User: The target is the UPF0235 protein MGEO_18590 from Rhodobacterales: MSKNSLASFAQSGATLAVRVTPNARANKVEIEDETIKISVTAPPADGKANAAVIKLLSKALGVAKTRLNLVQGHKGRDKVFRLD

The starting binder is a nanobody: QVQLQESGGGLVQPGGSLRLSCAASGLTSTDTIMSWYRQAPGKERELVATTGNDGDDTQYADSVKGRFTISRDNAKNTVSLQMNSLKPEDTAVYYCNLDEIRGALAVPYWGQGTQVTVSS

A model of the two together, with the target as the first chain:
């Protein structure tokens, strides 16, 4: 997991689509086929995966967690974030 | 190319209601986020409401919660904003925004805006 590995995406107002895998063996952020893929060890229940995704994505973007707003996919694996 | 056309703005007295509508054309993807923003004179543009593709993931600015309702009709590619209990501080140009998801970074589109004025 690389800090700032997605820094080129960190533009205010950007909308970012990610594919999430919960219950993974390790936390991981990668780009595959022009898709951001995020693996988290957290389970999908009770918003735990969403919180873990925000932590990893904010670190990869190099931005504060509070700048990320989940705007679609609260319960799904395909999630969309808006960066303030 | 995607184009957005807003309608429904106008002049209304405090406590009144307006319904804004935004029709999208030229969509190449069904995976879209639709939103309303507003900009008052001398202020930065701010998010008012946003809705995901199925209308299940809605969010509102704190200043409009309980008064405004965003909805979308995917058959008509239309998003609407029902604005009730309007206040003078709601006076702004309201912009329709659509983010078309084709990869990791969505492509944004903006309408030209519609004026809403709340005044005695």
């Amino acid at each position: 997991m690389s800090k700032n590995s997605l820094a080129s995406f960190a533009q205010s107002g950007a909308t970012l689509a990610v594919r999430v895998t919960p219950n993974a063996r390790a936390n991981k952020v990668e780009i595959e086929d022009e898709t951001i893929k995020i693996s988290v060890t957290a389970p999908p229940a009770d918003g735990k995966a969403n919180a873990a995704v925000i932590k990893l994505l904010s670190k990869a973007l190099g931005v504060a967690k509070t700048r990320l707003n989940l705007v679609q996919g609260h319960k799904g694996r395909d999630k969309v974030f808006r960066l303030d | 190319q995607v184009q957005l056309q807003e309608s429904g703005g106008g002049l209304v007295q405090p406590g009144g209601s307006l319904r804004l509508s935004c029709a999208a054309s030229g969509l190449t993807s069904t995976d879209t986020i639709m939103s309303w923003y507003r900009q008052a004179p001398g202020k930065e543009r701010e998010l008012v409401a946003t809705t995901g593709n199925d209308g299940d993931d809605t969010q509102y600015a704190d200043s409009v919660k309980g008064r405004f309702t965003i909805s979308r009709d995917n058959a008509k590619n239309t998003v609407s904003l029902q604005m009730n209990s309007l206040k003078p501080e709601d006076t702004a140009v309201y912009y329709c925004n659509l983010d078309e998801i084709r990869g990791a970074l969505a492509v944004p589109y903006w309408g030209q805006g519609t004026q809403v004025t709340v005044s005695s």

How does it sit on the target?

Advisor: All structures and binding outcomes here are predictions, with no measurements behind them. Numbering runs sequentially along each chain, rather than by an antibody scheme.

In the binder's CDR1, D31 hydrogen-bonds to target Q72, and I33 rests against target Q72 and V80. In CDR2, N53, D57 and Q59 hydrogen-bond along the target's L70 to H74 stretch. Binder S35 and framework Y37 hydrogen-bond to target R82.

In CDR3, D99 forms a salt bridge with target R82 and a hydrogen bond with T15. Binder I101 lies against target V80, and L105 against F9. Binder A104 and A106 pair backbone to backbone with target A17, E34 and T15.

User: Say we put D31L+S35P into the binder. Is the prediction a gain, a loss or no real change in binding?

Advisor: A large loss, with no reliable pose. Leucine cannot make the hydrogen bond to target Q72, and proline lacks the hydroxyl that reaches target R82. Proline may also distort the binder's strand.

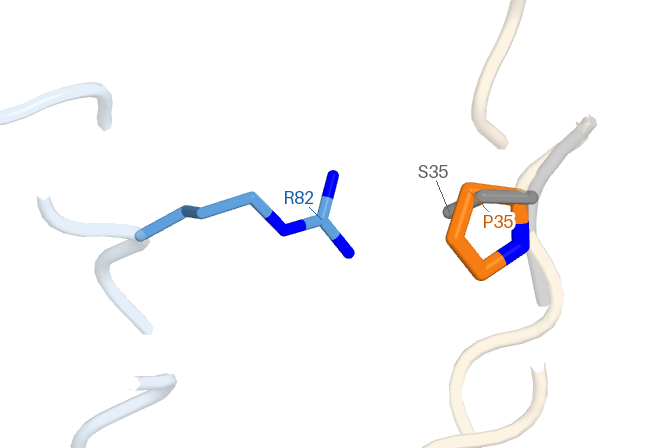
S35P near target R82, with the variant laid onto the earlier design's pose, the old side chain gray, the new one orange and target residues blue. Here and below, any dashes link polar atoms that lie close in one sampled model; the discussion ignores those that don't recur across predictions.

User: Is D31N+D57V+A106R expected to increase affinity?

Advisor: No, a large decrease is expected, and the binder's placement becomes uncertain. Valine gives up the side-chain hydrogen bonding to target G73 and H74, while arginine might crowd the backbone pairing with target T15. The three effects cannot be separated.

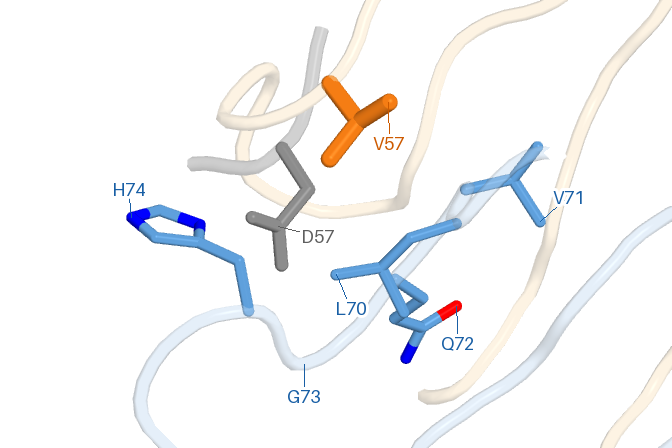
D57V beside target L70 through H74.

User: Would D31N+D57K be predicted to tighten or loosen the grip?

Advisor: Tighten it. Binder N31 keeps the hydrogen bond to target Q72. K57 leans against target H74 without the aspartate's hydrogen bonds, while binder Q59 gains one to target N69. That trade does not clearly explain the improvement, but both edits carry forward in the best design so far.

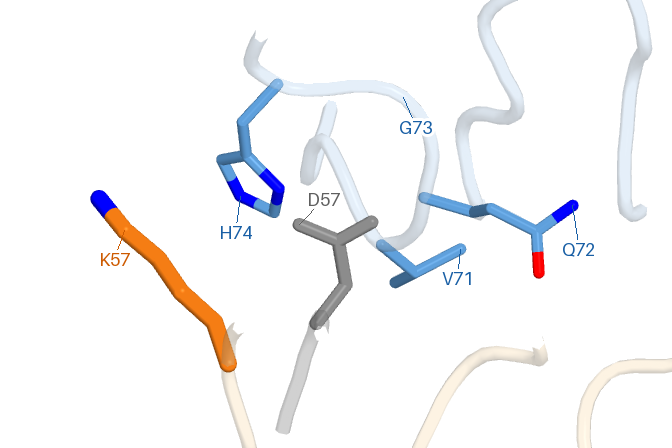
D57K beside target V71 through H74.

User: How would G52M+D54F+D99S change the modelled interaction?

Advisor: It would weaken it greatly, leaving no dependable pose. Binder G52 sits just beside target V71 and Q72, perhaps with little room for methionine. Phenylalanine drops D54's hydrogen bond to the target G73 backbone, and serine may be too short to replace D99 against target T15.

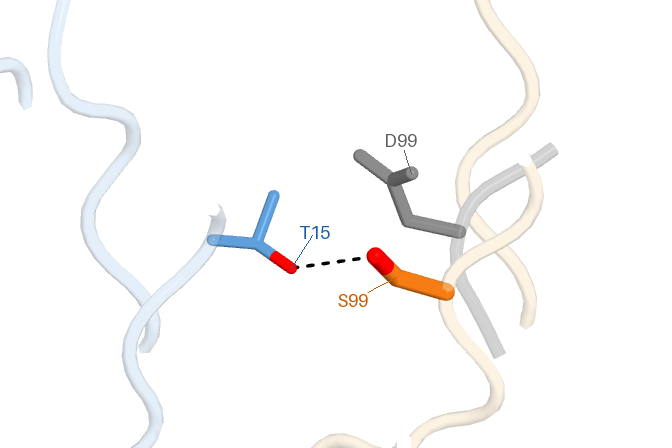
D99S beside target T15.

User: With G52N+I101Y+L105F, is the forecast a gain, a loss or no real change?

Advisor: A large loss, without a credible docked structure. All three edits add bulk: beside target V71 and Q72, against V80, and against F9. Crowding is plausible, though no single edit can be blamed.

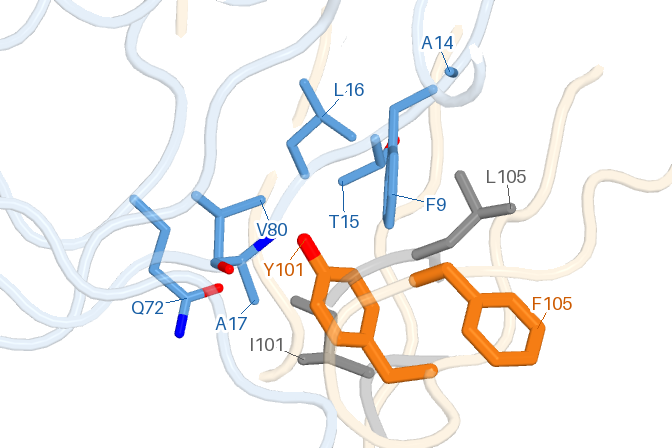
I101Y+L105F among target F9, A14 through A17, Q72 and V80.

User: Should we expect higher affinity from T30S+K57E+D99E?

Advisor: Yes, an increase is expected. Binder E57 hydrogen-bonds to the backbone of target G73 and H74 and to the histidine itself, where lysine only made contact. E99 keeps the bond to target T15 and adds a salt bridge to R82, which D99 lacks in the preceding design. The longer acids may simply reach well. Position 30 has no lasting target contact before or after, and binder A104 loses touch with target F9. This becomes the best design so far.

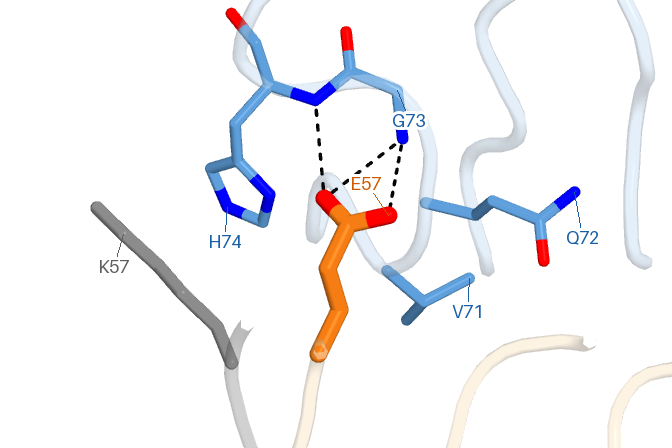
K57E beside target V71 through H74.

User: Would T50W+I101V tighten or loosen the predicted hold?

Advisor: Loosen it considerably. Binder T50 hydrogen-bonds to target R82 in the best design so far, whereas tryptophan lies against target V71. Binder Q59 loses its bonds to target N69 and L70, and E99 loses its salt bridge, suggesting that the large ring disturbs its neighbours. V101 still meets target V80.

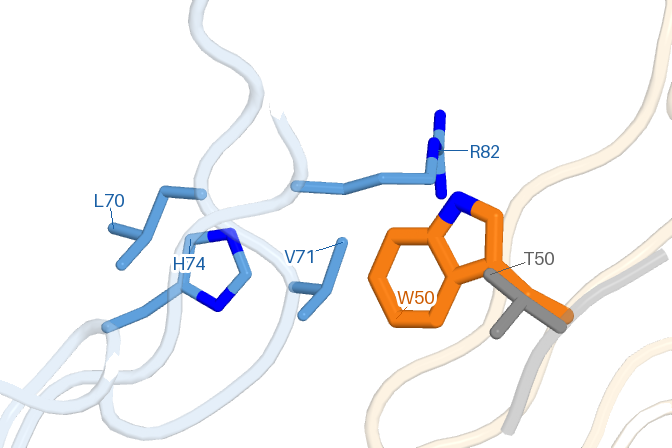
T50W among target L70, V71, H74 and R82.

User: What would S35T+E57N+I101T do to the computed interaction?

Advisor: Weaken it sharply, and no trustworthy pose emerges. Threonine adds a branch beside target R82 at binder position 35, and polarity against greasy target V80 at 101. Asparagine is shorter than E57 and uncharged, so it may not preserve the bonds to target G73 and H74.

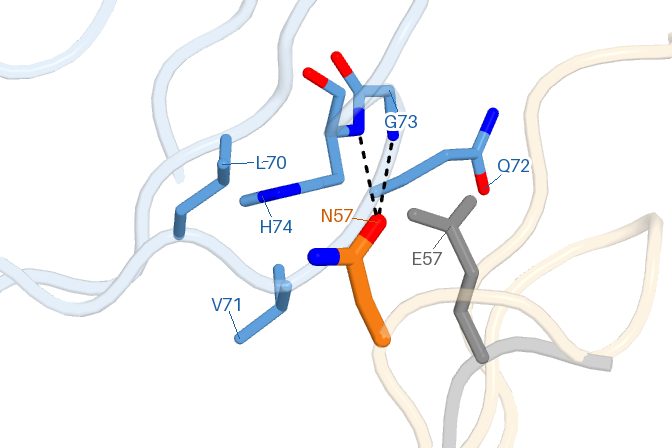
E57N beside target L70 through H74.

User: Suppose we introduce T32N+N53K. Predicted gain, loss or no real change?

Advisor: A gain. Binder K53 keeps the backbone hydrogen bond to target Q72 and now also lies along that residue. N32 only grazes it, as threonine did. The added contact may help, though neither edit is isolated. Both join the best design so far.

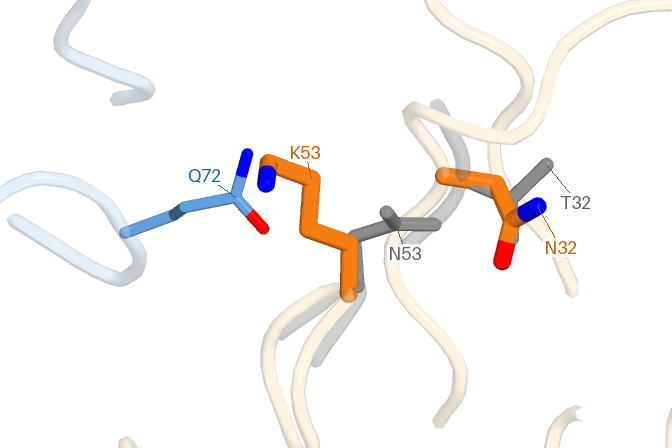
T32N+N53K around target Q72.

User: Is I33S+A104F expected to raise affinity?

Advisor: No, a steep drop is expected, with the binding position unresolved. Serine removes the nonpolar bulk covering target V71, Q72 and V80. Phenylalanine may not fit where binder A104 nestles against target I36 and pairs with the A17 and E34 backbone.

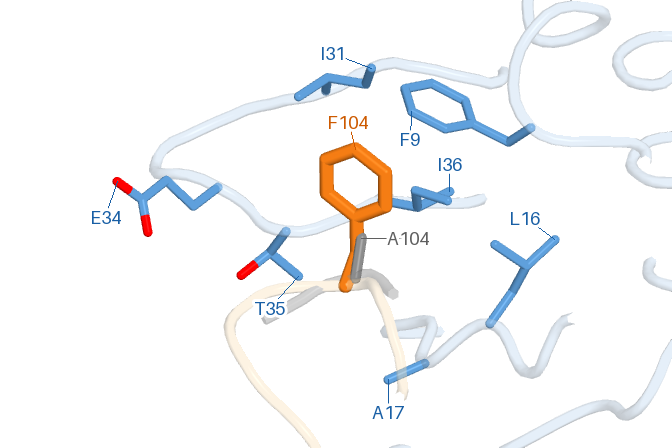
A104F among target F9, L16, A17, I31, E34, T35 and I36.

User: Does the modelled grip get tighter or looser with G52W+Q59I?

Advisor: Much looser, and the complex has no convincing arrangement. Tryptophan puts a large ring where glycine skims target V71 and Q72. Isoleucine cannot supply Q59's side-chain hydrogen bonding to target N69 and the L70 backbone.

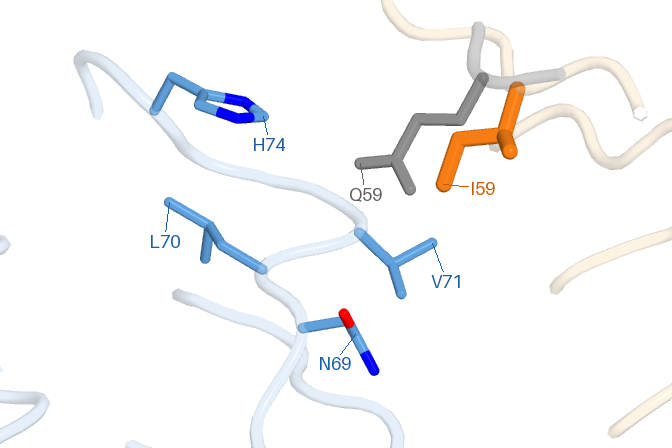
Q59I beside target N69, L70, V71 and H74.

User: How would I33L+T50L alter the predicted interaction?

Advisor: It likely wouldn't change it. Binder L33 keeps contact with target V71 and Q72 but leaves V80, and L50 settles against V71. Positions 35 and 50 lose their hydrogen bonds to target R82, while binder Y37 gains one. Binder E99 and A106 also lose some hold on target T15. The new contacts may offset the losses, and the best design so far stays as it is.

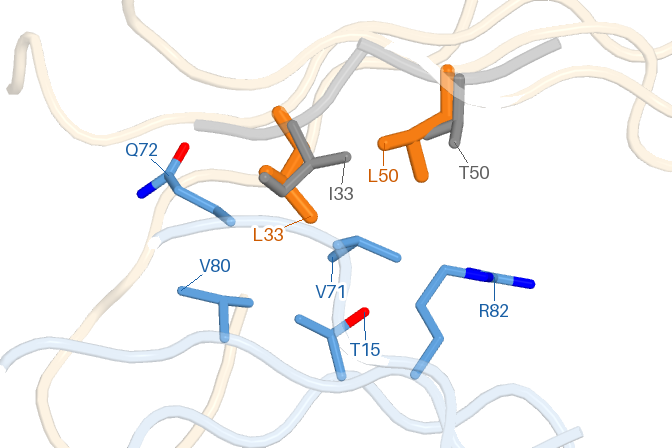
I33L+T50L among target T15, V71, Q72, V80 and R82.

User: Take I33P+Q59R+L105F. Is a gain, a loss or no real change predicted?

Advisor: A large loss. Binder P33 touches target Q72 but neither valine. R59 rests on target N69 without glutamine's hydrogen bonds, and binder T50 lets go of target R82. F105 reaches target L16 as well as F9, but that apparently does not compensate.

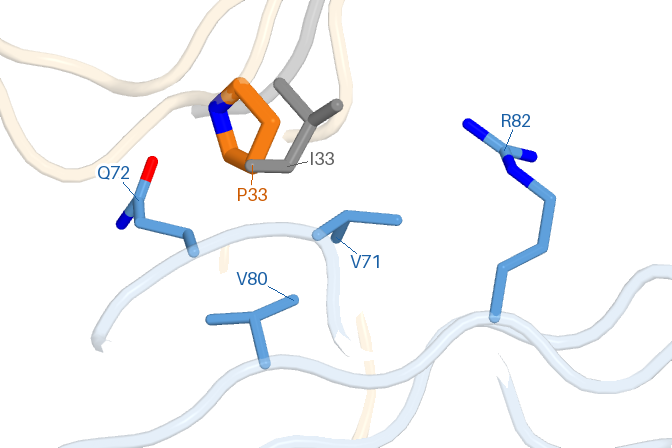
I33P beside target V71, Q72, V80 and R82.

User: Is affinity expected to rise with S35D+G52F?

Advisor: No, it is expected to fall a long way. Binder D35 turns a hydrogen bond with target R82 into a salt bridge, and F52 contacts target Q72 and V80. However, binder N31 loses its bond to Q72, and I33 comes away from V71 and Q72. The ring may be displacing CDR1, so attractive new contacts could cost better existing ones.

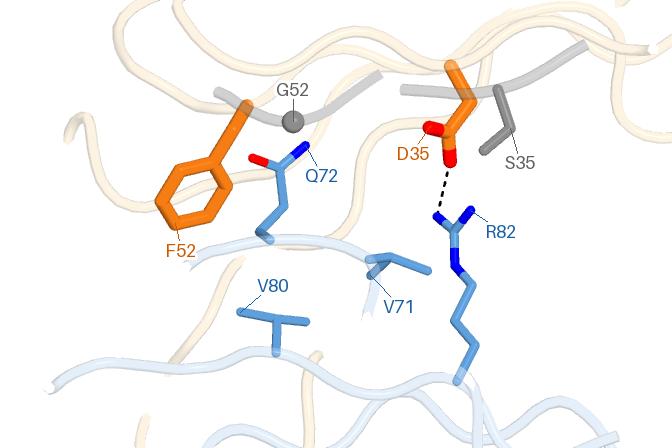
S35D+G52F among target V71, Q72, V80 and R82.

User: Would I33P+E57S+A104R tighten or loosen the computed grip?

Advisor: Loosen it badly, with no well-defined pose. Proline replaces the isoleucine spanning target V71, Q72 and V80, and serine probably falls short of target G73 and H74. Arginine brings bulk and charge to the close backbone pairing beside target I36.

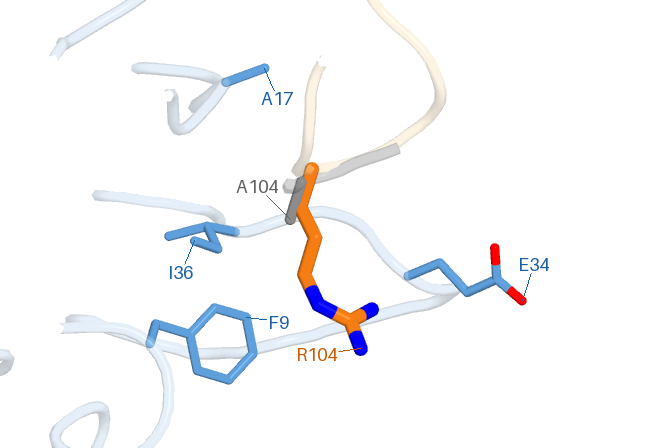
A104R among target F9, A17, E34 and I36.

User: How would the modelled interaction respond to K53S+D54E?

Advisor: It would probably stay about the same. Binder S53 keeps the backbone bond to target Q72 and swaps lysine's close contact for another hydrogen bond, plausibly an even trade. Neither acid at 54 steadily contacts the target here. The edits are not carried forward.

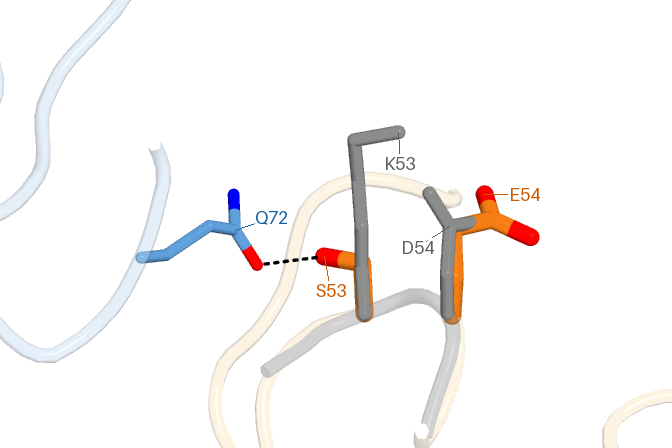
K53S+D54E near target Q72.

User: Say the binder carries I33K+S35G. Gain, loss or no real change in predicted binding?

Advisor: A large loss, with no pose to rely on. Lysine brings a charge to the patch formed by target V71 and V80. Glycine removes the hydroxyl that bonds to target R82 and may make the strand more flexible.

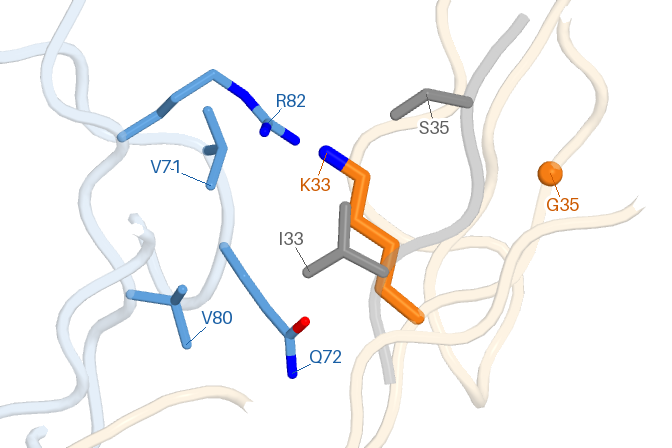
I33K+S35G among target V71, Q72, V80 and R82.

User: Is I33V+K53E+L105Y expected to improve affinity?

Advisor: No, a large decrease is expected. Binder V33 reaches only target V71, Y105 leaves target F9 and merely brushes T15, and S35 loses its bond to target R82. E53 keeps the same contacts with target Q72 as lysine, so the lost nonpolar contacts look the likelier cause.

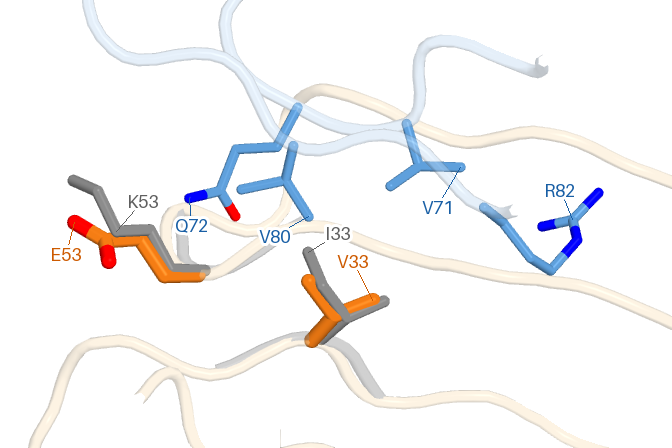
I33V+K53E beside target V71, Q72, V80 and R82.

User: Would S35L+T50R be predicted to tighten or loosen the hold?

Advisor: Loosen it greatly. Both hydrogen bonds from these positions to target R82 disappear: L35 finds no steady partner, and R50 lies against target V71. As in the T50W variant, binder Q59 loses its bonds to target N69 and L70, hinting that a very large residue at 50 disrupts them.

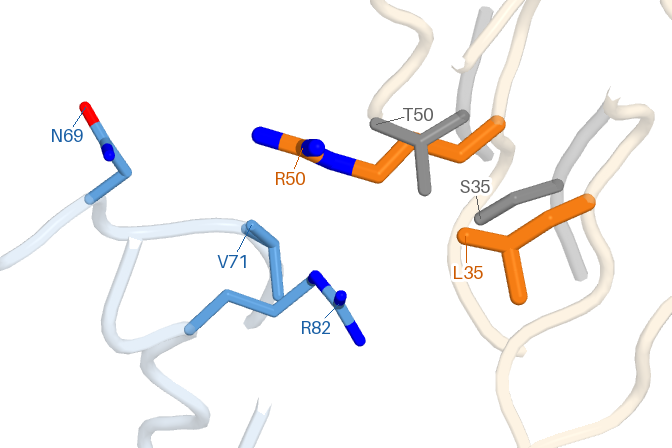
S35L+T50R among target N69, V71 and R82.

User: Which design comes out best overall?

Advisor: The one carrying T30S+D31N+T32N+N53K+D57E+D99E. It has a confidently modelled interface and is predicted to bind far better than the start: QVQLQESGGGLVQPGGSLRLSCAASGLTSSNNIMSWYRQAPGKERELVATTGKDGDETQYADSVKGRFTISRDNAKNTVSLQMNSLKPEDTAVYYCNLEEIRGALAVPYWGQGTQVTVSS

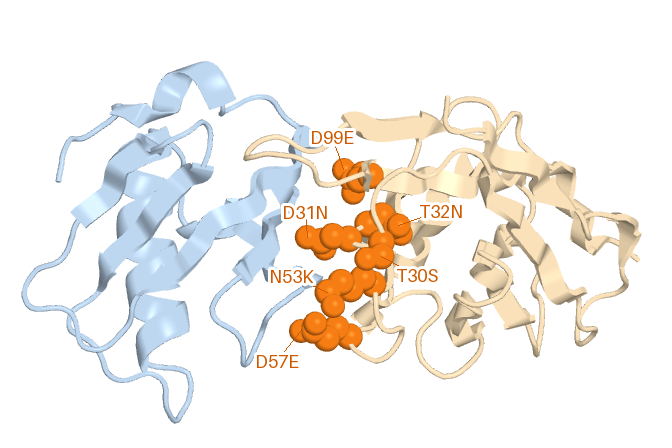
The whole final complex, with the target pale blue, the binder pale orange and side chains that differ from the start as orange spheres.

User: What does this target want from a binder?

Advisor: The predictions favor polar partners along the target's N69 to H74 stretch: N31 and the backbone of 53 for Q72, Q59 for N69 and L70, and E57 for G73 and H74. Lysine or serine suits 53, and 57 also accommodates lysine. Around target R82, they favor the small hydroxyls of S35 and T50, plus E99, which also holds target T15.

The nonpolar contacts favor medium aliphatic side chains: I33 over target V71 and V80, I101 on V80, and L105 on F9. Leucines at 33 and 50 are tolerated together. Alanines at 104 and 106 appear to leave room for backbone pairing.

The predictions argue against replacing G52, S35 or Q59, putting very large residues at 50, 104 or 106, placing aromatics at 101 or 105, and using proline, polar or smaller residues at 33. Every variant combines edits, so these preferences are inferences from combinations.